Client: The target is the ribosomal silencing factor RsfS from Bacillota: MTREPGSGSRKLALLAAETAADKKAHDVQLLEVGRVSIIADYFLLGTGTSATQVHAICDHLVEQLKKEGHQALRIEGYREGWWVVLDYGGLVIHIFQPEARAFYDLERLWSEAPPVDLRTP

The starting binder is an antibody Fv: VH: QVQLQQSGPRLVRPSQTLSLTCAISGDSIYAYLIAWSWIRQSPSRGLEWLGRTGWYGKWDNEYAVSVKSRITVNPDTSRNQFTLQLNSVTPEDTALYYCARFYLPPTEGEMDYWGQGTLVTVSS VL: QSALTQPASVSGSPGQSITISCTGTSSDIGGYNTVTWYQQHPDKAPKVLLYYVDRRPSGVSSRFSGSKSGNTASLTISGLQAEDQADYHCSSGTTGGRYVFGGGTKLTVL

Here is the predicted structure of the unmutated complex.
Amino acid sequence: MTREPGSGSRKLALLAAETAADKKAHDVQLLEVGRVSIIADYFLLGTGTSATQVHAICDHLVEQLKKEGHQALRIEGYREGWWVVLDYGGLVIHIFQPEARAFYDLERLWSEAPPVDLRTP
Amino acid sequence: QVQLQQSGPRLVRPSQTLSLTCAISGDSIYAYLIAWSWIRQSPSRGLEWLGRTGWYGKWDNEYAVSVKSRITVNPDTSRNQFTLQLNSVTPEDTALYYCARFYLPPTEGEMDYWGQGTLVTVSS
Amino acid sequence: QSALTQPASVSGSPGQSITISCTGTSSDIGGYNTVTWYQQHPDKAPKVLLYYVDRRPSGVSSRFSGSKSGNTASLTISGLQAEDQADYHCSSGTTGGRYVFGGGTKLTVL
């Protein structure tokens, strides 16, 4: 069973992906998990090479999304900066250090979810 | 704060299914960054990780190779608990069984939490 | 059958230093820094002693230290005390989001 994502969720997801890339997150991937699950519309994945970079990426995301009227419902793992989850409901953001990303391999877990094409102009 | 309370039978006959339950209080089974795990301990094998379930937007399960063909770990989201089912048990499966909340980030303040342990004997 | 190899037992006198080894492969100890040491007293569940190779939780004495070289992790206890008598276990993450444990080491304080 699949469902169409809301237009507001897609706009937020695209903004978040751009924001993460602007702050130099590596391997940014936006997945339409709502096509294969009812629990969220999008997952955004990104990698920072250190806890400091992960914090910087997450801080930038929180700040920019707040400018658009969105506050995270829940933030997990921020203190460690190893794997941070920013939960906005329809969008769930995952920012990892490389070891954490490889260990759980969320891309493989969600391989059935279509990636969103994030080509830059 | 976080507590894990185990329940289930202590005696199981060979060829039957061992079933244990781990109830979670002080946290949600939907918590990110958690591997909801089962571990067993015996004098001959020490600690042995059996498997886990975790919520990463959908349920992801992984099992130790030694038991993969016989094991299932299931979340019970309505009761905030998770279960172990181990099929076709033999006396070799006799052990002290623990459930555990394994928190993955390297942190001084967030430790693993373990249930109280259940000694399960497989015997006629 | 444990994936990680530990000595079955070690002993020492109060005040001495001892080291417990935990040897795996490039797929676990050698490939991941998610190495955890547990202390287990009789009739209790294991308790985290060190995590991420060498980090100590609050409340754990600086007498406990850890290191890793290649495929071997080490726990060192300096200034050995009677209450250190316990079982010690190592664990590591491994490929596929799995965990492996060592066989455990019984420490006797003489």

How does it sit?

Consultant: Structures and outcomes here are all computed, so each verdict rests on prediction rather than an assay. HC and LC mark the binder's heavy and light chains, each numbered sequentially.

HC Y32 and L33 lie on the target's strands, around R74, E76, W83 and V85. CDR-H2 reaches target I39, L109 and W110, while CDR-H3 meets target E80, W82 and Y104. The LC loops cover target W82, E99 and F103.

Client: LC G97, in CDR-L3, only grazes target F103. Is G97R a good idea or a bad one for binding?

Consultant: Neither, really. Predicted binding holds steady, and the glycine stays. The arginine lies against target Y104 and R108, but repulsion from the positive R108 may cancel the benefit of that packing.

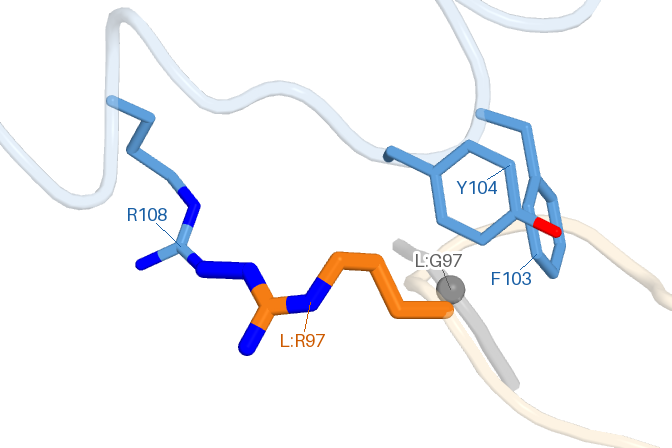
LC G97R with target F103, Y104 and R108, showing the old residue in gray, the new one in orange and the target's in blue. Each close-up shows one of several predicted models, with close polar atoms joined by dashes; some don't hold up in repeat predictions, and the text doesn't count them.

Client: Its neighbor LC G96 has no stable contact with the target. How does G96D rank against the starting design?

Consultant: Far below it in the predictions, so it is dropped. The variant cannot be placed reliably, which leaves no contacts to interpret. The loop may need glycine's backbone freedom, or tolerate a charge poorly here.

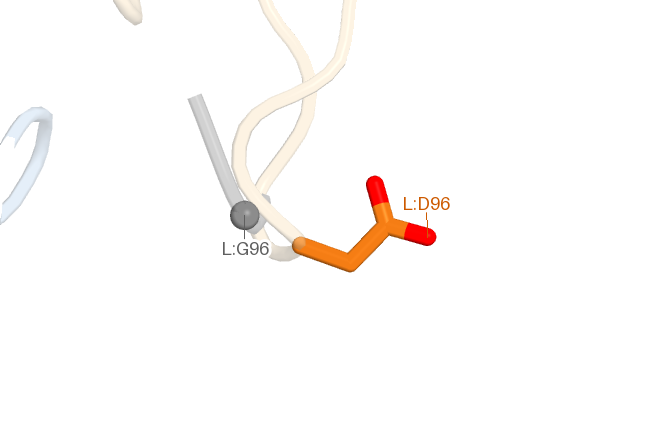
LC G96D laid onto the earlier design's pose, with no target residue near enough to draw.

Client: LC N33, in CDR-L1, has a backbone hydrogen bond to target E99. Is N33L a gain-of-affinity substitution?

Consultant: No, it reduces predicted affinity and is not kept. No dependable binding arrangement emerges. Leucine could make the same backbone bond, so asparagine's small polar side chain may instead help shape the loop.

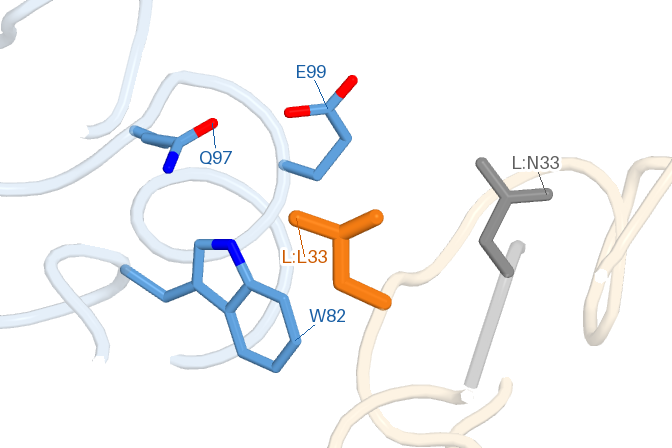
LC N33L with target W82, Q97 and E99.

Client: HC W55, in CDR-H2, rests against target I39. Is W55Y a good move or a bad one?

Consultant: A good one. Predicted affinity rises, making this the best design so far. Tyrosine rests against the same isoleucine, so the contacts don't explain the gain. Perhaps a smaller aromatic ring covers that hydrophobic side chain while fitting the loop more easily.

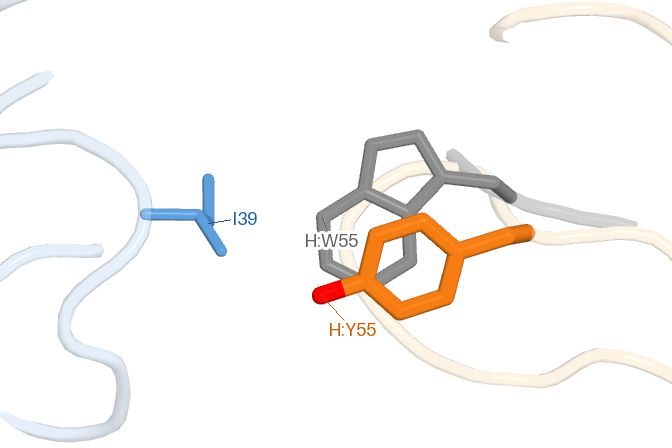
HC W55Y with target I39.

Client: Back to LC G97 and its glancing contact with target F103. Where does G97A rank against the design carrying HC W55Y?

Consultant: Below it, by prediction, so it is set aside. Alanine makes fuller contact with target F103, but LC T34 loses target W82. Even a methyl group may nudge the light chain out of position. Arginine's tolerance earlier argues against a strict size limit; its longer reach may have repaid such a cost.

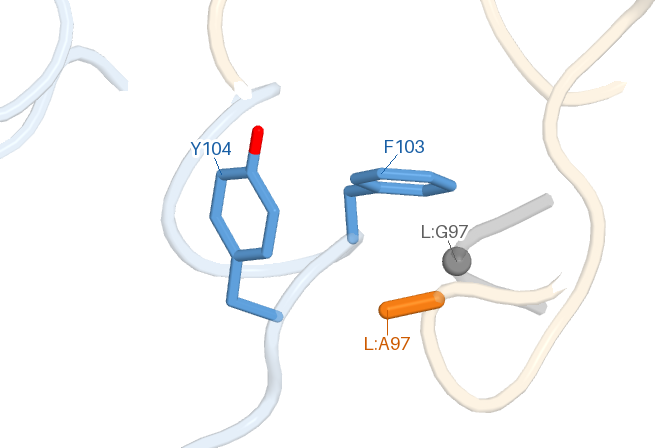
LC G97A with target F103 and Y104.

Client: This step combines HC T107Q with LC G97A. The CDR-H3 threonine touches target E80, and the glycine brushes target F103. Does the pair gain affinity?

Consultant: No, modelled affinity falls, and the pair is discarded. Glutamine hydrogen-bonds to target E76 and the backbone of G77, and alanine again meets target F103, while HC P106 loses target W82. LC G97A is unfavorable alone and could account for the drop; the glutamine's bonds don't rescue it.

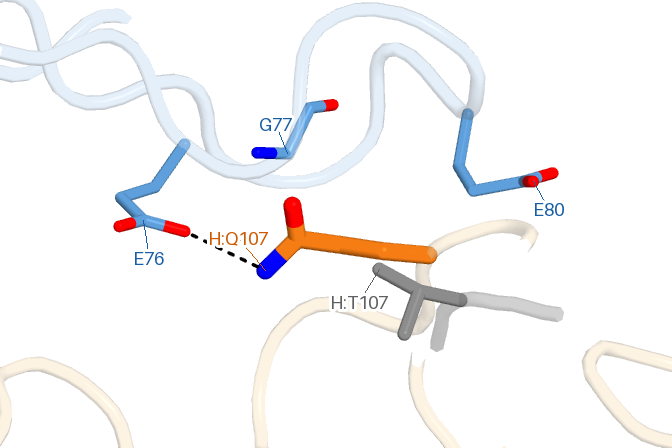
HC T107Q with target E76, G77 and E80.

Client: HC L104, in CDR-H3, lies against target Y104 and makes a backbone hydrogen bond to it. Is L104P a good idea or a bad one?

Consultant: A bad one. Predicted binding drops sharply, so leucine stays. The variant has no trustworthy placement. Proline lacks a backbone NH and restricts backbone angles, so it could disrupt both that bond and the loop's shape, besides removing leucine's packing.

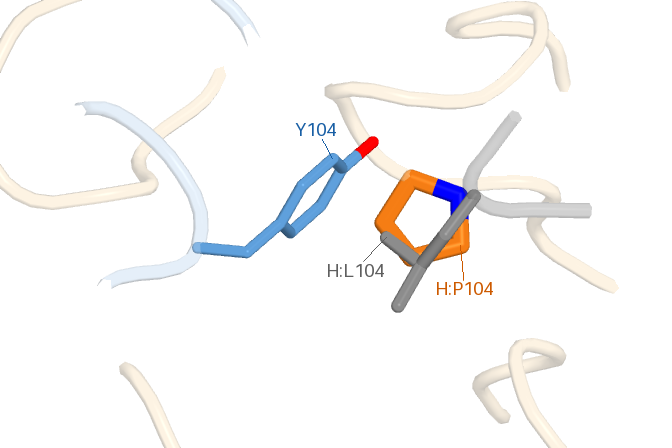
HC L104P laid onto the earlier design's pose, with target Y104.

Client: HC E108, in the same loop, forms a salt bridge with target R79. How does E108D rank against the best design so far?

Consultant: Far below it in predicted binding, and glutamate is retained. Where the variant would sit is uncertain. Aspartate keeps the charge but is one methylene shorter, which suggests that reach, or the residue's effect on loop shape, matters beyond charge.

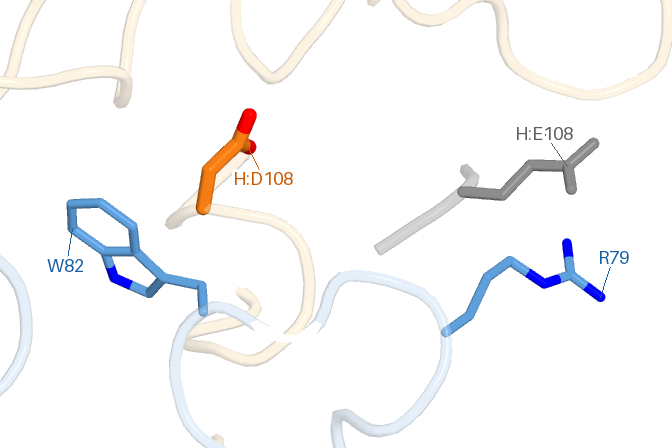
HC E108D laid onto the earlier design's pose, with target R79 and W82.

Client: In CDR-H2, HC G57 skims target S37, I39 and W110. HC K58 lies along target L109 and W110, hydrogen-bonds to the L109 backbone and pairs with target E112. Do G57W and K58Y together raise affinity?

Consultant: No, predicted affinity is about unchanged, and neither is carried forward. Tryptophan spreads across target V36, S37, F43, L109 and W110. Tyrosine keeps contact with target L109 but gives up lysine's hydrogen bond and salt bridge, and HC Y56 loses its hold on target L109 and W110. Extra hydrophobic burial plausibly balances those losses, though the two effects can't be separated.

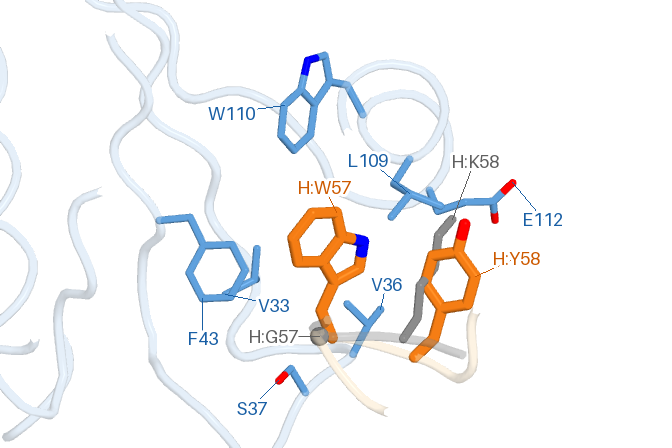
HC G57W and K58Y, with the old binder laid onto the new pose, beside target V33, V36, S37, F43, L109, W110 and E112.

Client: HC G54, also in CDR-H2, makes no lasting target contact. Is G54A good or bad for binding?

Consultant: Good. Computed affinity rises, and it joins HC W55Y in the best design so far. Alanine has no stable target contact either, but nearby HC G57 gains a backbone hydrogen bond to target S37, while HC Y56 loses one to target W110. Farther off, HC P106 meets target E80 and HC T107 bonds to the backbone of target G77. The effect looks indirect, perhaps because alanine steadies the loop.

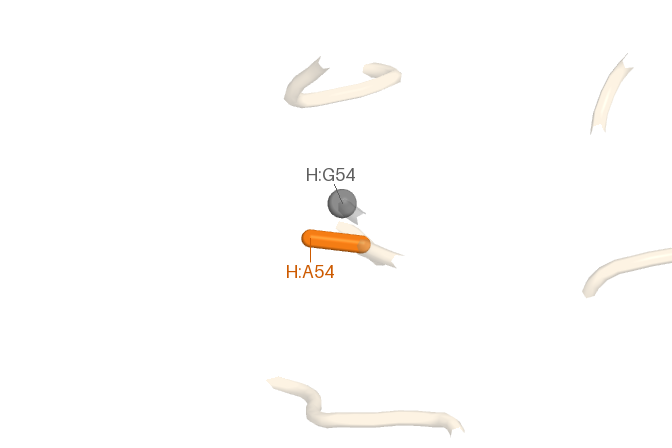
HC G54A, with no target residue near enough to draw.

Client: HC T107 now bonds to that G77 backbone, and LC T34, in CDR-L1, touches target W82. How does HC T107Q with LC T34L rank against the best design so far?

Consultant: Above it in the predictions, so both are kept. Glutamine preserves the backbone bond and adds one to target E76, as its longer amide allows. Leucine touches both target W82 and F103, a suitable aromatic pair for a nonpolar side chain. LC Y52 also gains a hydrogen bond to target Q97. Either substitution or both could be responsible, since neither appears alone.

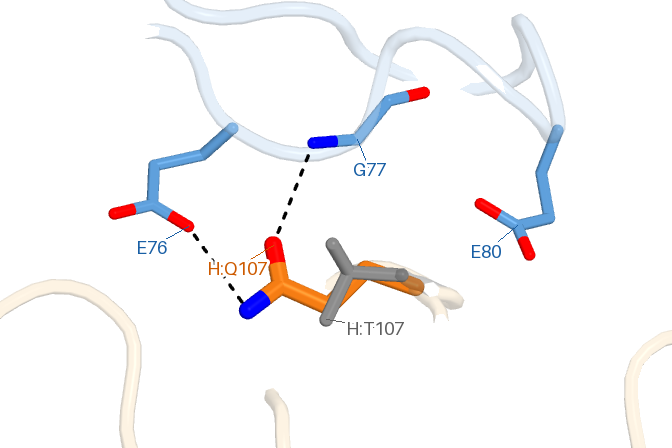
HC T107Q with target E76, G77 and E80.

Client: HC P105, in CDR-H3, sits on target W83, and LC Y32, in CDR-L1, contacts target W82, E99 and F103. Is HC P105F with LC Y32L a gain in affinity?

Consultant: No, expected affinity falls steeply, and both are dropped. The complex has no reliable arrangement to inspect. Replacing proline may loosen or crowd CDR-H3, and leucine may cover the target's aromatic patch less well than tyrosine, but the blame can't be divided.

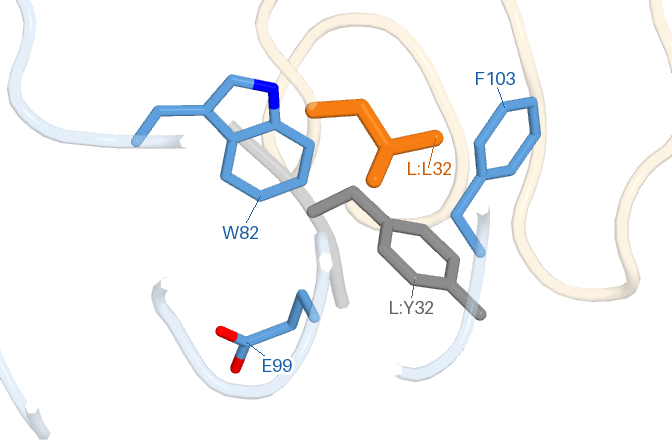
LC Y32L with target W82, E99 and F103.

Client: LC N33 now leans on target W82. Is N33R a good idea or a bad one?

Consultant: A bad one. Predicted binding drops, so asparagine stays. Arginine makes only faint contact with target W82. With leucine also unfavorable here, the likely preference is for a compact, neutral, polar residue.

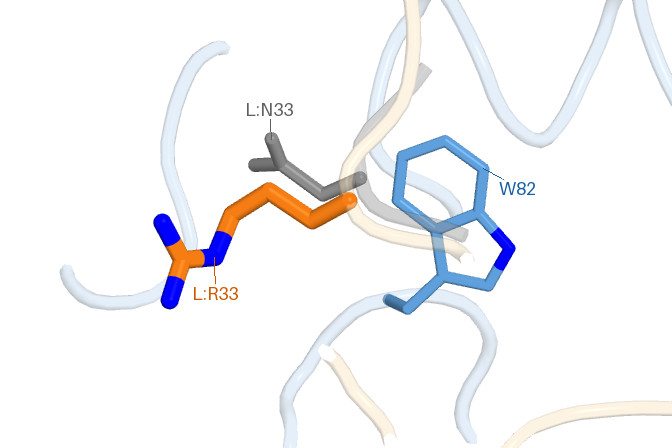
LC N33R with target W82.

Client: LC G93, in CDR-L3, just reaches target F103. Where does G93L rank against the best design so far?

Consultant: Far below it in modelled binding, and it is rejected. Leucine does settle against target F103, but HC L33 loses target E76, HC G57 loses its bond to target S37, and HC Y32 rearranges its contacts. The added bulk may shift the whole Fv, at a cost that outweighs the local packing.

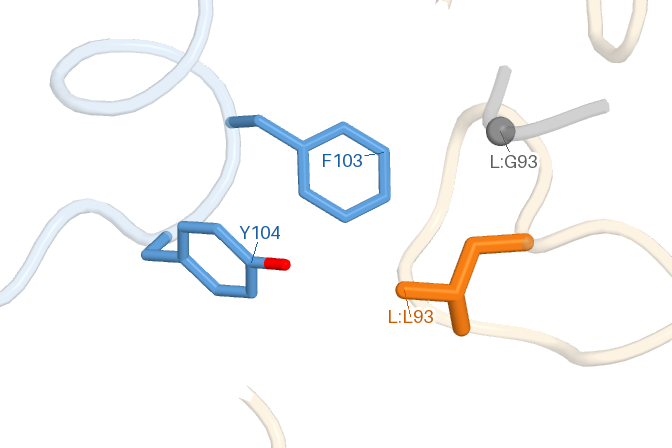
LC G93L with target F103 and Y104.

Client: Which design comes out best overall?

Consultant: The one carrying HC G54A, W55Y and T107Q with LC T34L: VH: QVQLQQSGPRLVRPSQTLSLTCAISGDSIYAYLIAWSWIRQSPSRGLEWLGRTAYYGKWDNEYAVSVKSRITVNPDTSRNQFTLQLNSVTPEDTALYYCARFYLPPQEGEMDYWGQGTLVTVSS VL: QSALTQPASVSGSPGQSITISCTGTSSDIGGYNLVTWYQQHPDKAPKVLLYYVDRRPSGVSSRFSGSKSGNTASLTISGLQAEDQADYHCSSGTTGGRYVFGGGTKLTVL

It is predicted to bind far better than the start, with moderate confidence in the modelled interface.

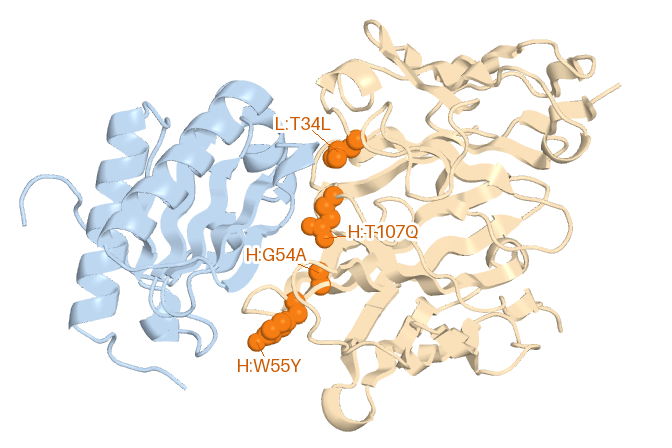
The whole final complex, with the target pale blue, the binder pale orange and the side chains that differ from the start as orange spheres.

Client: So what does this target want from a binder?

Consultant: The predictions favor aromatic and nonpolar cover for target W82 and F103, supplied by LC Y32, L34, Y52 and Y99 and HC P106. HC L33 and P105 do the same for target W83, and HC Y56 and K58 line the helix around target L109.

At the charged edge, they favor long polar side chains: HC Q107 for target E76 and G77, though its gain is shared with LC L34, and HC E108 for target R79. LC Y51 and R55 engage target E80. In CDR-H2, they prefer alanine at HC 54 and tyrosine at HC 55, possibly for loop shape.

They disfavor shortening HC E108, putting proline at HC 104, replacing HC P105 and LC Y32 together, and exchanging LC N33 for leucine or arginine. They also favor keeping glycine at LC 93, 96 and 97, where no replacement tried improves predicted binding, even when it touches more of the target.